Student: The target is a Fic family protein from Parasutterella: MKKWCYEVNEKRNELLKSGDIYDKYLFTFESHLDLLTIHPWVDGNGRTSRLVMNQLQFELGLIPAKILKEDIAEYIDALIKAREGHDPSVFSSFMMALHIRNLQAEITEFKKSQEVSEDKTIFS

The starting design is a 67-residue minibinder: MLTLEEVEEMIKEFMDEFREIYEDRPKPKNPKDKEKIEKIFRRFAELLIILESLYKELKKEEEEEDD

Folding the sequences together gives this model.
């Protein structure tokens, strides 16, 4: 835990100076996987670790990556596959794809809300 | 799992979608609606950056398979 905190803080400071957005996200997803491997929480689904990941994303100036209720099963599967295969990229690729889809979904929802507003009807 | 082809297609679709929304973008007067618009354009920008970076990474992996 202390070693994890030290290494994460050092890399965060480095990325704040020169990291692009993609590298920042990749770092946060890999750090999340590392934390769950070193210190699995008794709640069993890594809720505390996800809060830590989101805080790190906030500190890096990122839009926090969400894991929706319908995605939990795939999220757990990606964690297991990355850990059993000793390949962190399985997890970070899943998280990147999930974040992309969630960003697209927010944009689509915004477009739908604008179409309703074009009816010149205002709902509170 | 996203493939190189899927990422390339998403970039093309995203750029067309961005152009449409930008040309017709709302210009709200109140701070709450201004924040919503800013939030959406942040998402466009972040999505583009992520997709372009992912494309580069997948392209590099394809080239390394031949080594």
């Amino acid at each position: 835990m202390k070693k994890w905190c030290y290494e994460v803080n050092e890399k965060r400071n480095e990325l704040l100076k020169s990291g692009d957005i993609y590298d920042k996200y990749l770092f946060t997803f890999e750090s999340h996987l590392d934390l769950l491997t070193i210190h699995p929480w008794v709640d069993g689904n890594g809720r505390t670790s996800r809060l830590v990941m989101n805080q790190l994303q906030f500190e890096l100036g990122l839009i926090p990556a969400k894991i929706l209720k319908e995605d939990i099963a795939e999220y757990i599967d990606a964690l297991i596959k990355a850990r059993e295969g000793h390949d962190p990229s399985v997890f970070s690729s899943f998280m990147m794809a999930l974040h992309i889809r969630n960003l697209q979904a927010e944009i689509t929802e915004f477009k739908k809300s604008q179409e309703v507003s074009e009816d010149k009807t205002i709902f509170s | 799992m996203l493939t190189l082809e899927e990422v390339e297609e998403m970039i093309k679709e995203f750029m067309d979608e961005f152009r449409e929304i930008y040309e017709d973008r709302p210009k709200p007067k109140n701070p709450k609606d201004k924040e919503k618009i800013e939030k959406i354009f942040r998402r466009f920008a972040e999505l583009l950056i992520i997709l372009e970076s992912l494309y580069k990474e997948l392209k590099k992996e394809e080239e390394e398979e031949d080594d």

Where do they meet?

Tutor: The binder's second helix lies along a largely hydrophobic target surface: Ile21, Tyr22 and Tyr25, a loop carrying Ile63, and a helical stretch from Ser93 to Glu118. Every structure and outcome here is a model's prediction, not a measurement.

Student: Does changing the binder's arginine 43 to isoleucine improve binding?

Tutor: No, a large regression is predicted. Arg43 lies against target Ile63 and Leu103 and forms a salt bridge with Glu106. Isoleucine lacks that reach and charge, which may explain why the model cannot place this mutant reliably.

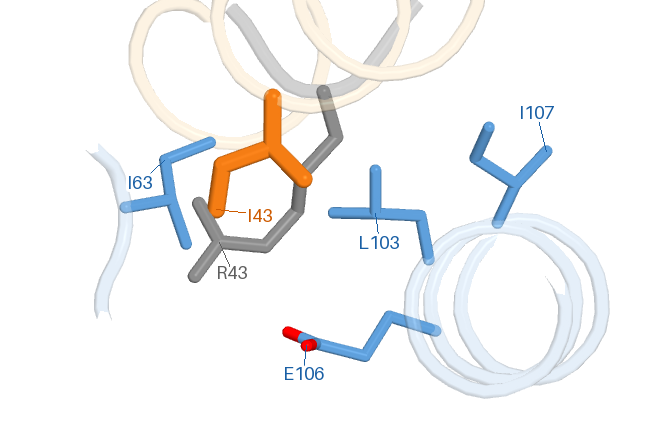
Arginine 43 to isoleucine, overlaid on the earlier pose near Ile63 and Glu106, with the old side chain gray, the new orange and target residues blue. These views use one predicted model apiece and draw its polar contacts as dashes; the text goes by what most predictions agree on, which may be fewer bonds.

Student: Would phenylalanine 44 to proline, isoleucine 49 to leucine and leucine 54 to phenylalanine hurt its grip?

Tutor: Yes, binding should weaken. The original residues touch target Ile107, touch Ile21, and graze Tyr22 and Ile100, respectively. The new pose is uncertain; proline may disrupt the helix, but no change is isolated.

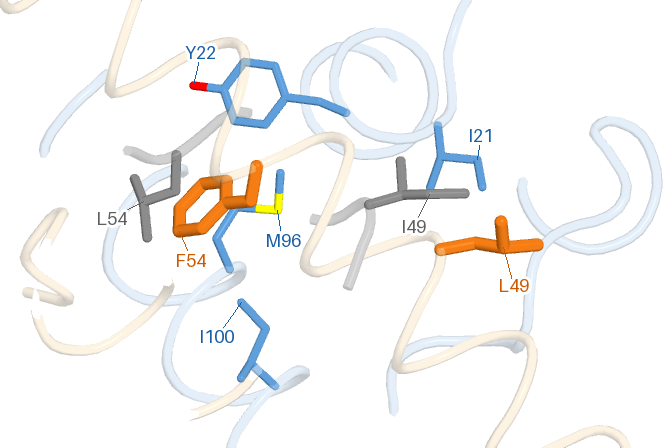
Leucine 54 to phenylalanine and isoleucine 49 to leucine, near target Ile21, Tyr22 and Ile100.

Student: How would glutamate 17 to tryptophan, arginine 43 to lysine and isoleucine 50 to leucine affect engagement?

Tutor: Predicted engagement weakens greatly, with no dependable pose. Together they put at risk salt bridges to target Lys111 and Glu106, and Ile50's fit against target Tyr25, Met96 and Ile100.

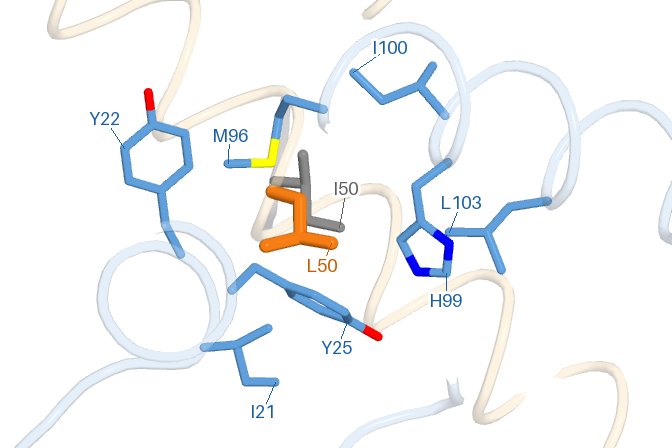
Isoleucine 50 to leucine, overlaid on the earlier pose near target Tyr25, Met96 and Ile100.

Student: Does leucine 51 to lysine gain or lose affinity?

Tutor: It loses predicted affinity, and its placement is unclear. Leu51 rests on target Ile100, probably a poor neighbor for a charge.

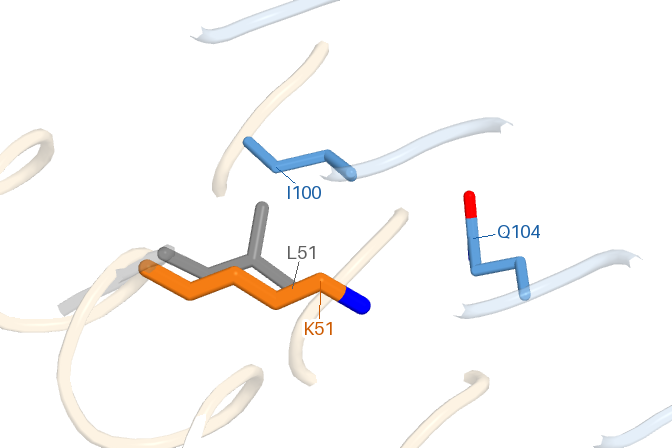
Leucine 51 to lysine, near target Ile100 and Gln104.

Student: Does glutamate 46 to lysine leave binding unchanged?

Tutor: No, computed binding plunges, with no settled pose. Glu46 sits among target Ile21, Tyr25 and Ile63, hydrogen bonding to Tyr25 and the Ile63 backbone. A positive charge may suit that pocket badly.

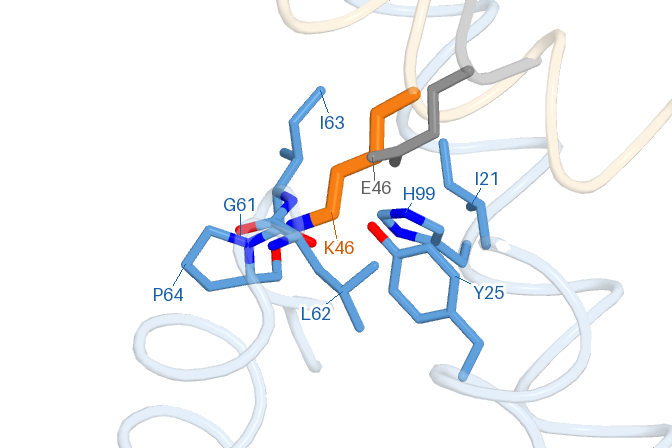
Glutamate 46 to lysine, overlaid on the earlier pose near target Ile21, Tyr25 and Ile63.

Student: Is glutamate 46 to arginine an improvement?

Tutor: No, it is a large predicted regression, again without a reliable pose. Both long, positive side chains seem unwelcome beside target Tyr25 and Ile63.

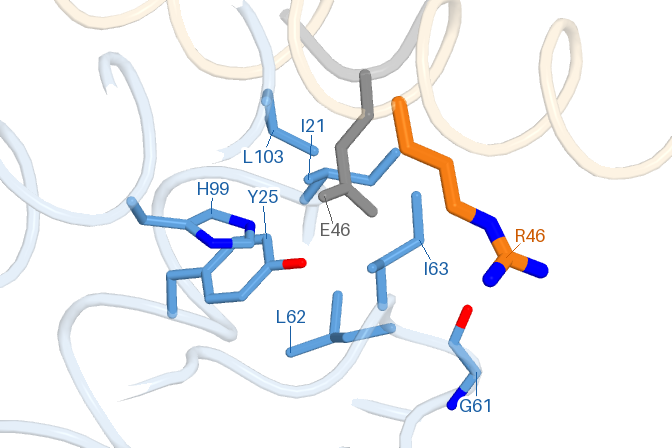
Glutamate 46 to arginine, overlaid on the earlier pose near target Tyr25 and Ile63.

Student: Would arginine 43 to isoleucine, leucine 47 to glutamine and serine 53 to glutamate hurt?

Tutor: Yes, weaker binding is expected, and the pose is unresolved. The bridge to target Glu106 cannot form, polar glutamine replaces leucine against Ile100, Leu103 and Gln104, and a charge replaces serine beside Tyr22. Their shares cannot be separated.

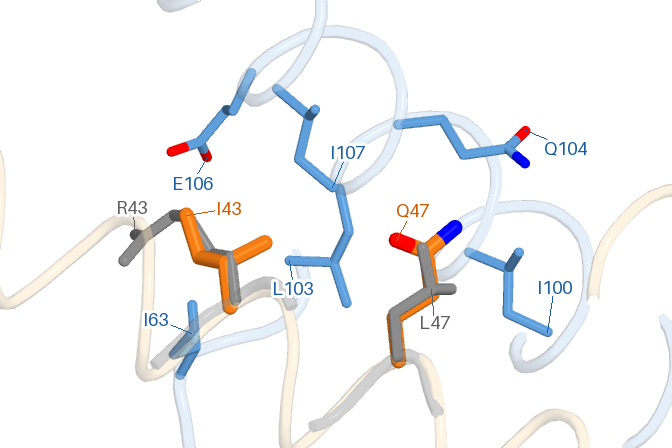
Arginine 43 to isoleucine and leucine 47 to glutamine, near target Ile100, Leu103 and Glu106.

Student: What do proline 26 to tyrosine, arginine 42 to methionine and leucine 47 to proline do to engagement?

Tutor: They weaken it severely in the model, leaving no trustworthy pose. Pro26 normally meets target Phe110 and Gln114, and Arg42 meets Ile63. Proline at 47 could distort the binding helix, though it is not tested alone.

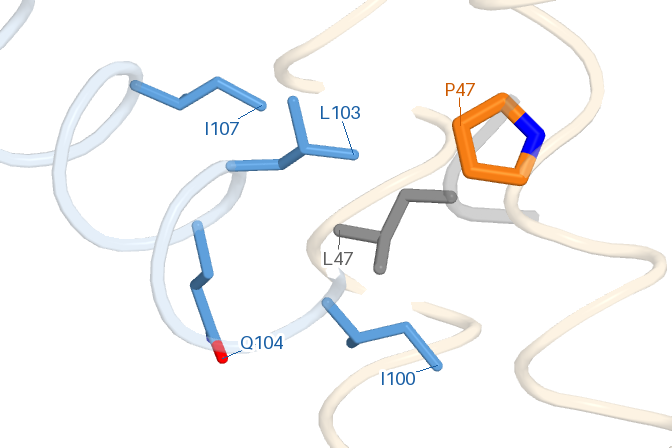
Leucine 47 to proline, near target Ile100, Leu103 and Gln104.

Student: Is affinity gained or lost with arginine 42 to leucine?

Tutor: Lost, by prediction, and the pose is doubtful. Arg42 leans on target Ile63, which leucine should also suit, so the contacts don't explain this.

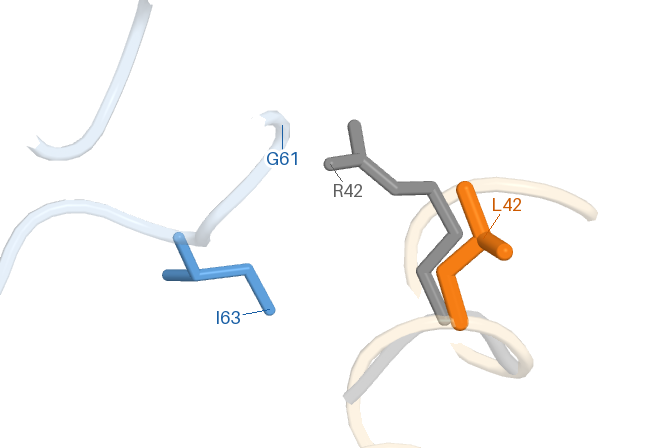
Arginine 42 to leucine, near target Gly61 and Ile63.

Student: Does binding stay the same with leucine 51 to valine?

Tutor: No, modelled binding falls steeply, with no clear pose. Valine may be too short to reach target Ile100. Taken with lysine, this suggests both length and hydrophobicity matter.

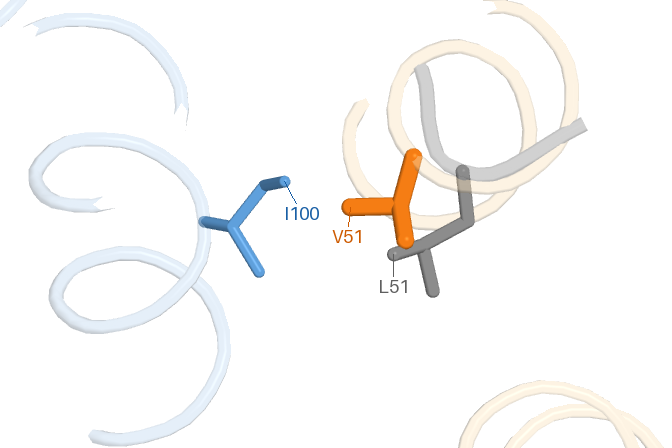
Leucine 51 to valine, overlaid on the earlier pose near target Ile100.

Student: Does leucine 54 to phenylalanine alone improve things?

Tutor: No, the predicted regression is large and the placement unreliable. Leu54 only brushes target Tyr22 and Ile100, so perhaps a ring crowds the interface. Why it fares worse alone than in the earlier combination is unexplained.

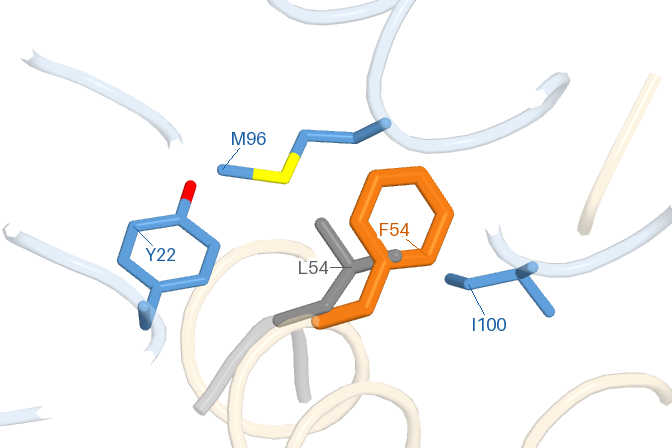
Leucine 54 to phenylalanine, near target Tyr22, Met96 and Ile100.

Student: Would glutamate 17 to alanine, leucine 47 to phenylalanine and glutamate 57 to asparagine hurt the grip?

Tutor: Yes, it should loosen, and no firm pose emerges. The mutant gives up the bridge to target Lys111, adds bulk by Ile100 and Leu103, and shortens a residue touching Tyr22. Any could be responsible, and the starting design remains the current lead.

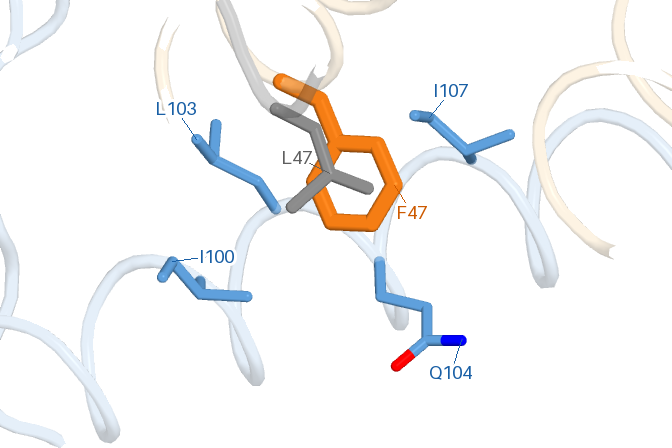
Leucine 47 to phenylalanine, near target Ile100, Leu103 and Ile107.

Student: How does the binder's isoleucine 21 to phenylalanine alter engagement?

Tutor: It strengthens predicted engagement, making this the current lead. In the first helix, isoleucine touches target Lys111, whereas phenylalanine meets Phe110. Pairing aromatic rings plausibly outweighs a lost contact between binder Glu46 and target Ile21.

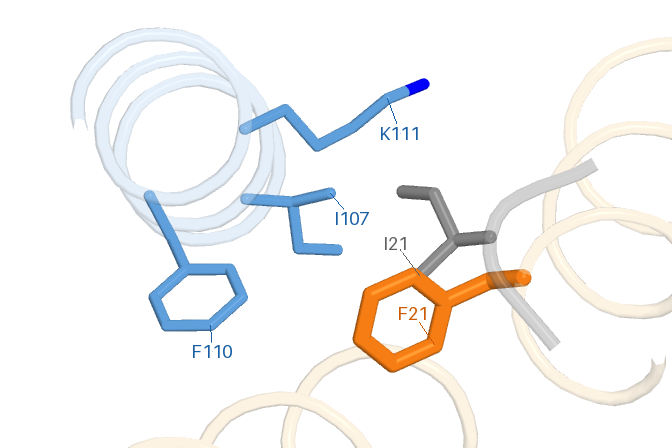
Isoleucine 21 to phenylalanine, near target Phe110 and Lys111.

Student: Do phenylalanine 21 to tyrosine and isoleucine 49 to threonine gain or lose affinity?

Tutor: They gain computed affinity, and both carry forward. Tyr21 trades target Phe110 for Lys111 and hydrogen bonds to Gln114, while Thr49 keeps touching target Ile21. Binder Asp33 and Lys36 gain hydrogen bonds to target Gln114 and Ser113, and binder Lys39 reaches Phe110. Binder Ile37 and Ile40 leave target Phe110 and Ile107, respectively. This mutant alone cannot divide the credit.

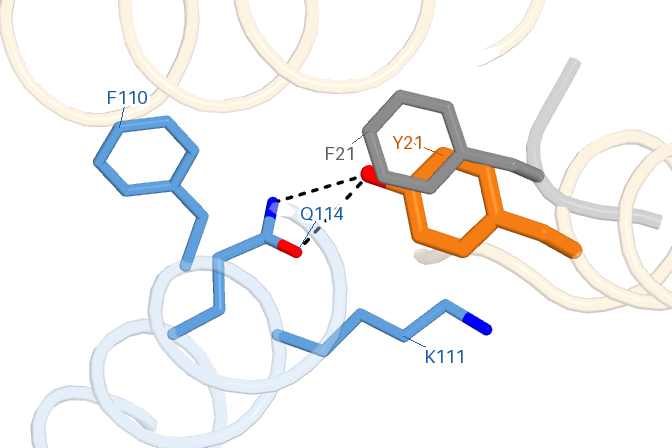
Phenylalanine 21 to tyrosine, near target Phe110, Lys111 and Gln114.

Student: Do aspartate 24 to leucine and arginine 43 to lysine leave binding unchanged?

Tutor: No, predicted binding drops sharply and the pose becomes uncertain. Asp24 has no consistent target contact, while Arg43 spans target Ile63, Leu103, Ile107 and Phe110 and bridges to Glu106. Lysine keeps the charge, so arginine's broad tip may matter, though Leu24 could contribute.

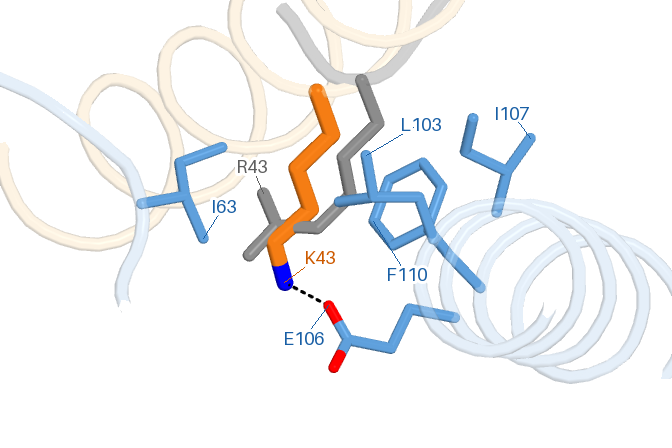
Arginine 43 to lysine, near target Leu103, Glu106 and Phe110.

Student: Is returning tyrosine 21 to phenylalanine an improvement?

Tutor: No, it is a predicted regression. The ring returns to target Phe110, losing Lys111 and the Gln114 hydrogen bond, and the contacts gained by binder Asp33, Lys36 and Lys39 vanish. Since Thr49 stays, this isolates the hydroxyl, which seems to support that network. Tyr21 is kept.

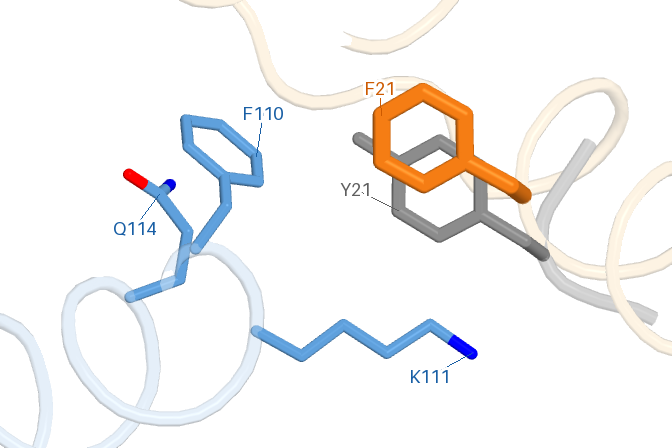
Tyrosine 21 to phenylalanine, near target Phe110, Lys111 and Gln114.

Student: Would the binder's tyrosine 22 to lysine, glutamate 46 to methionine and tyrosine 55 to arginine hurt its grip?

Tutor: No, binding is expected to improve, and all three are kept. Met46 gives up glutamate's hydrogen bonds but retains target Ile21, Tyr25 and Ile63 and adds Leu103. A flexible, uncharged chain plausibly suits this hydrophobic pocket. Positions 22 and 55 make no lasting target contact before or after, but may still contribute.

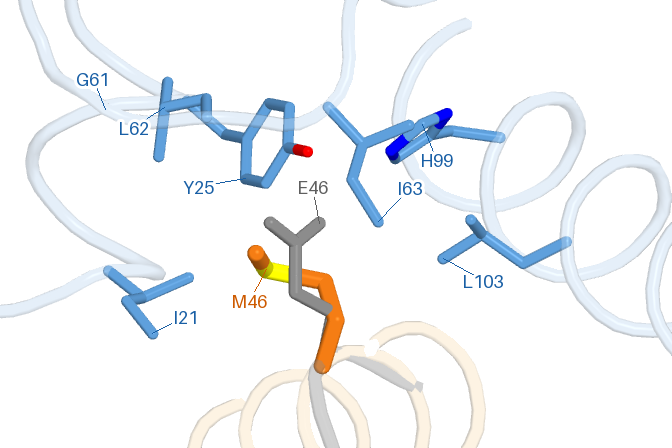
Glutamate 46 to methionine, near target Ile21, Tyr25, Ile63 and Leu103.

Student: Which design is best overall?

Tutor: That one, carrying Tyr21, Lys22, Met46, Thr49 and Arg55. It is predicted to bind far better than the start, with a confidently modelled interface: MLTLEEVEEMIKEFMDEFREYKEDRPKPKNPKDKEKIEKIFRRFAMLLTILESLRKELKKEEEEEDD

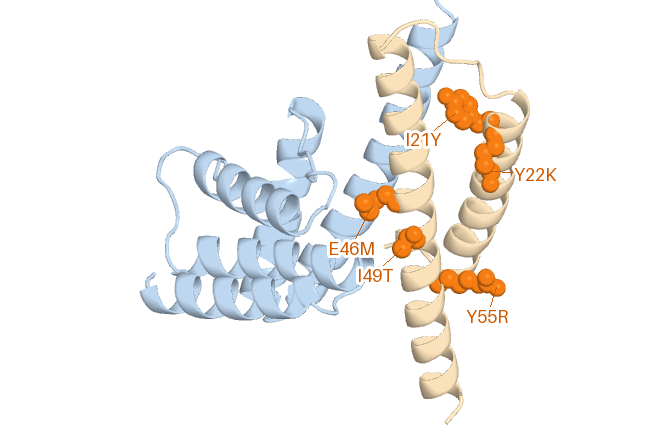
The final complex, target pale blue and binder pale orange, with side chains that differ from the start as orange spheres.

Student: What does this target want from a binder?

Tutor: The predictions favor a hydrophobic helix face, with binder Phe44, Leu47, Ile50 and Leu51 covering target Met96, Ile100, Leu103 and Ile107, though only position 51 is varied alone. They favor arginine at 43 for target Glu106, arginine over leucine at 42, and tyrosine at 21 for target Lys111 and Gln114. Methionine fits at 46, with credit shared among three changes. They disfavor positive charge at 46, lysine or valine at 51, phenylalanine at 54 and, less certainly, prolines within the binding helix.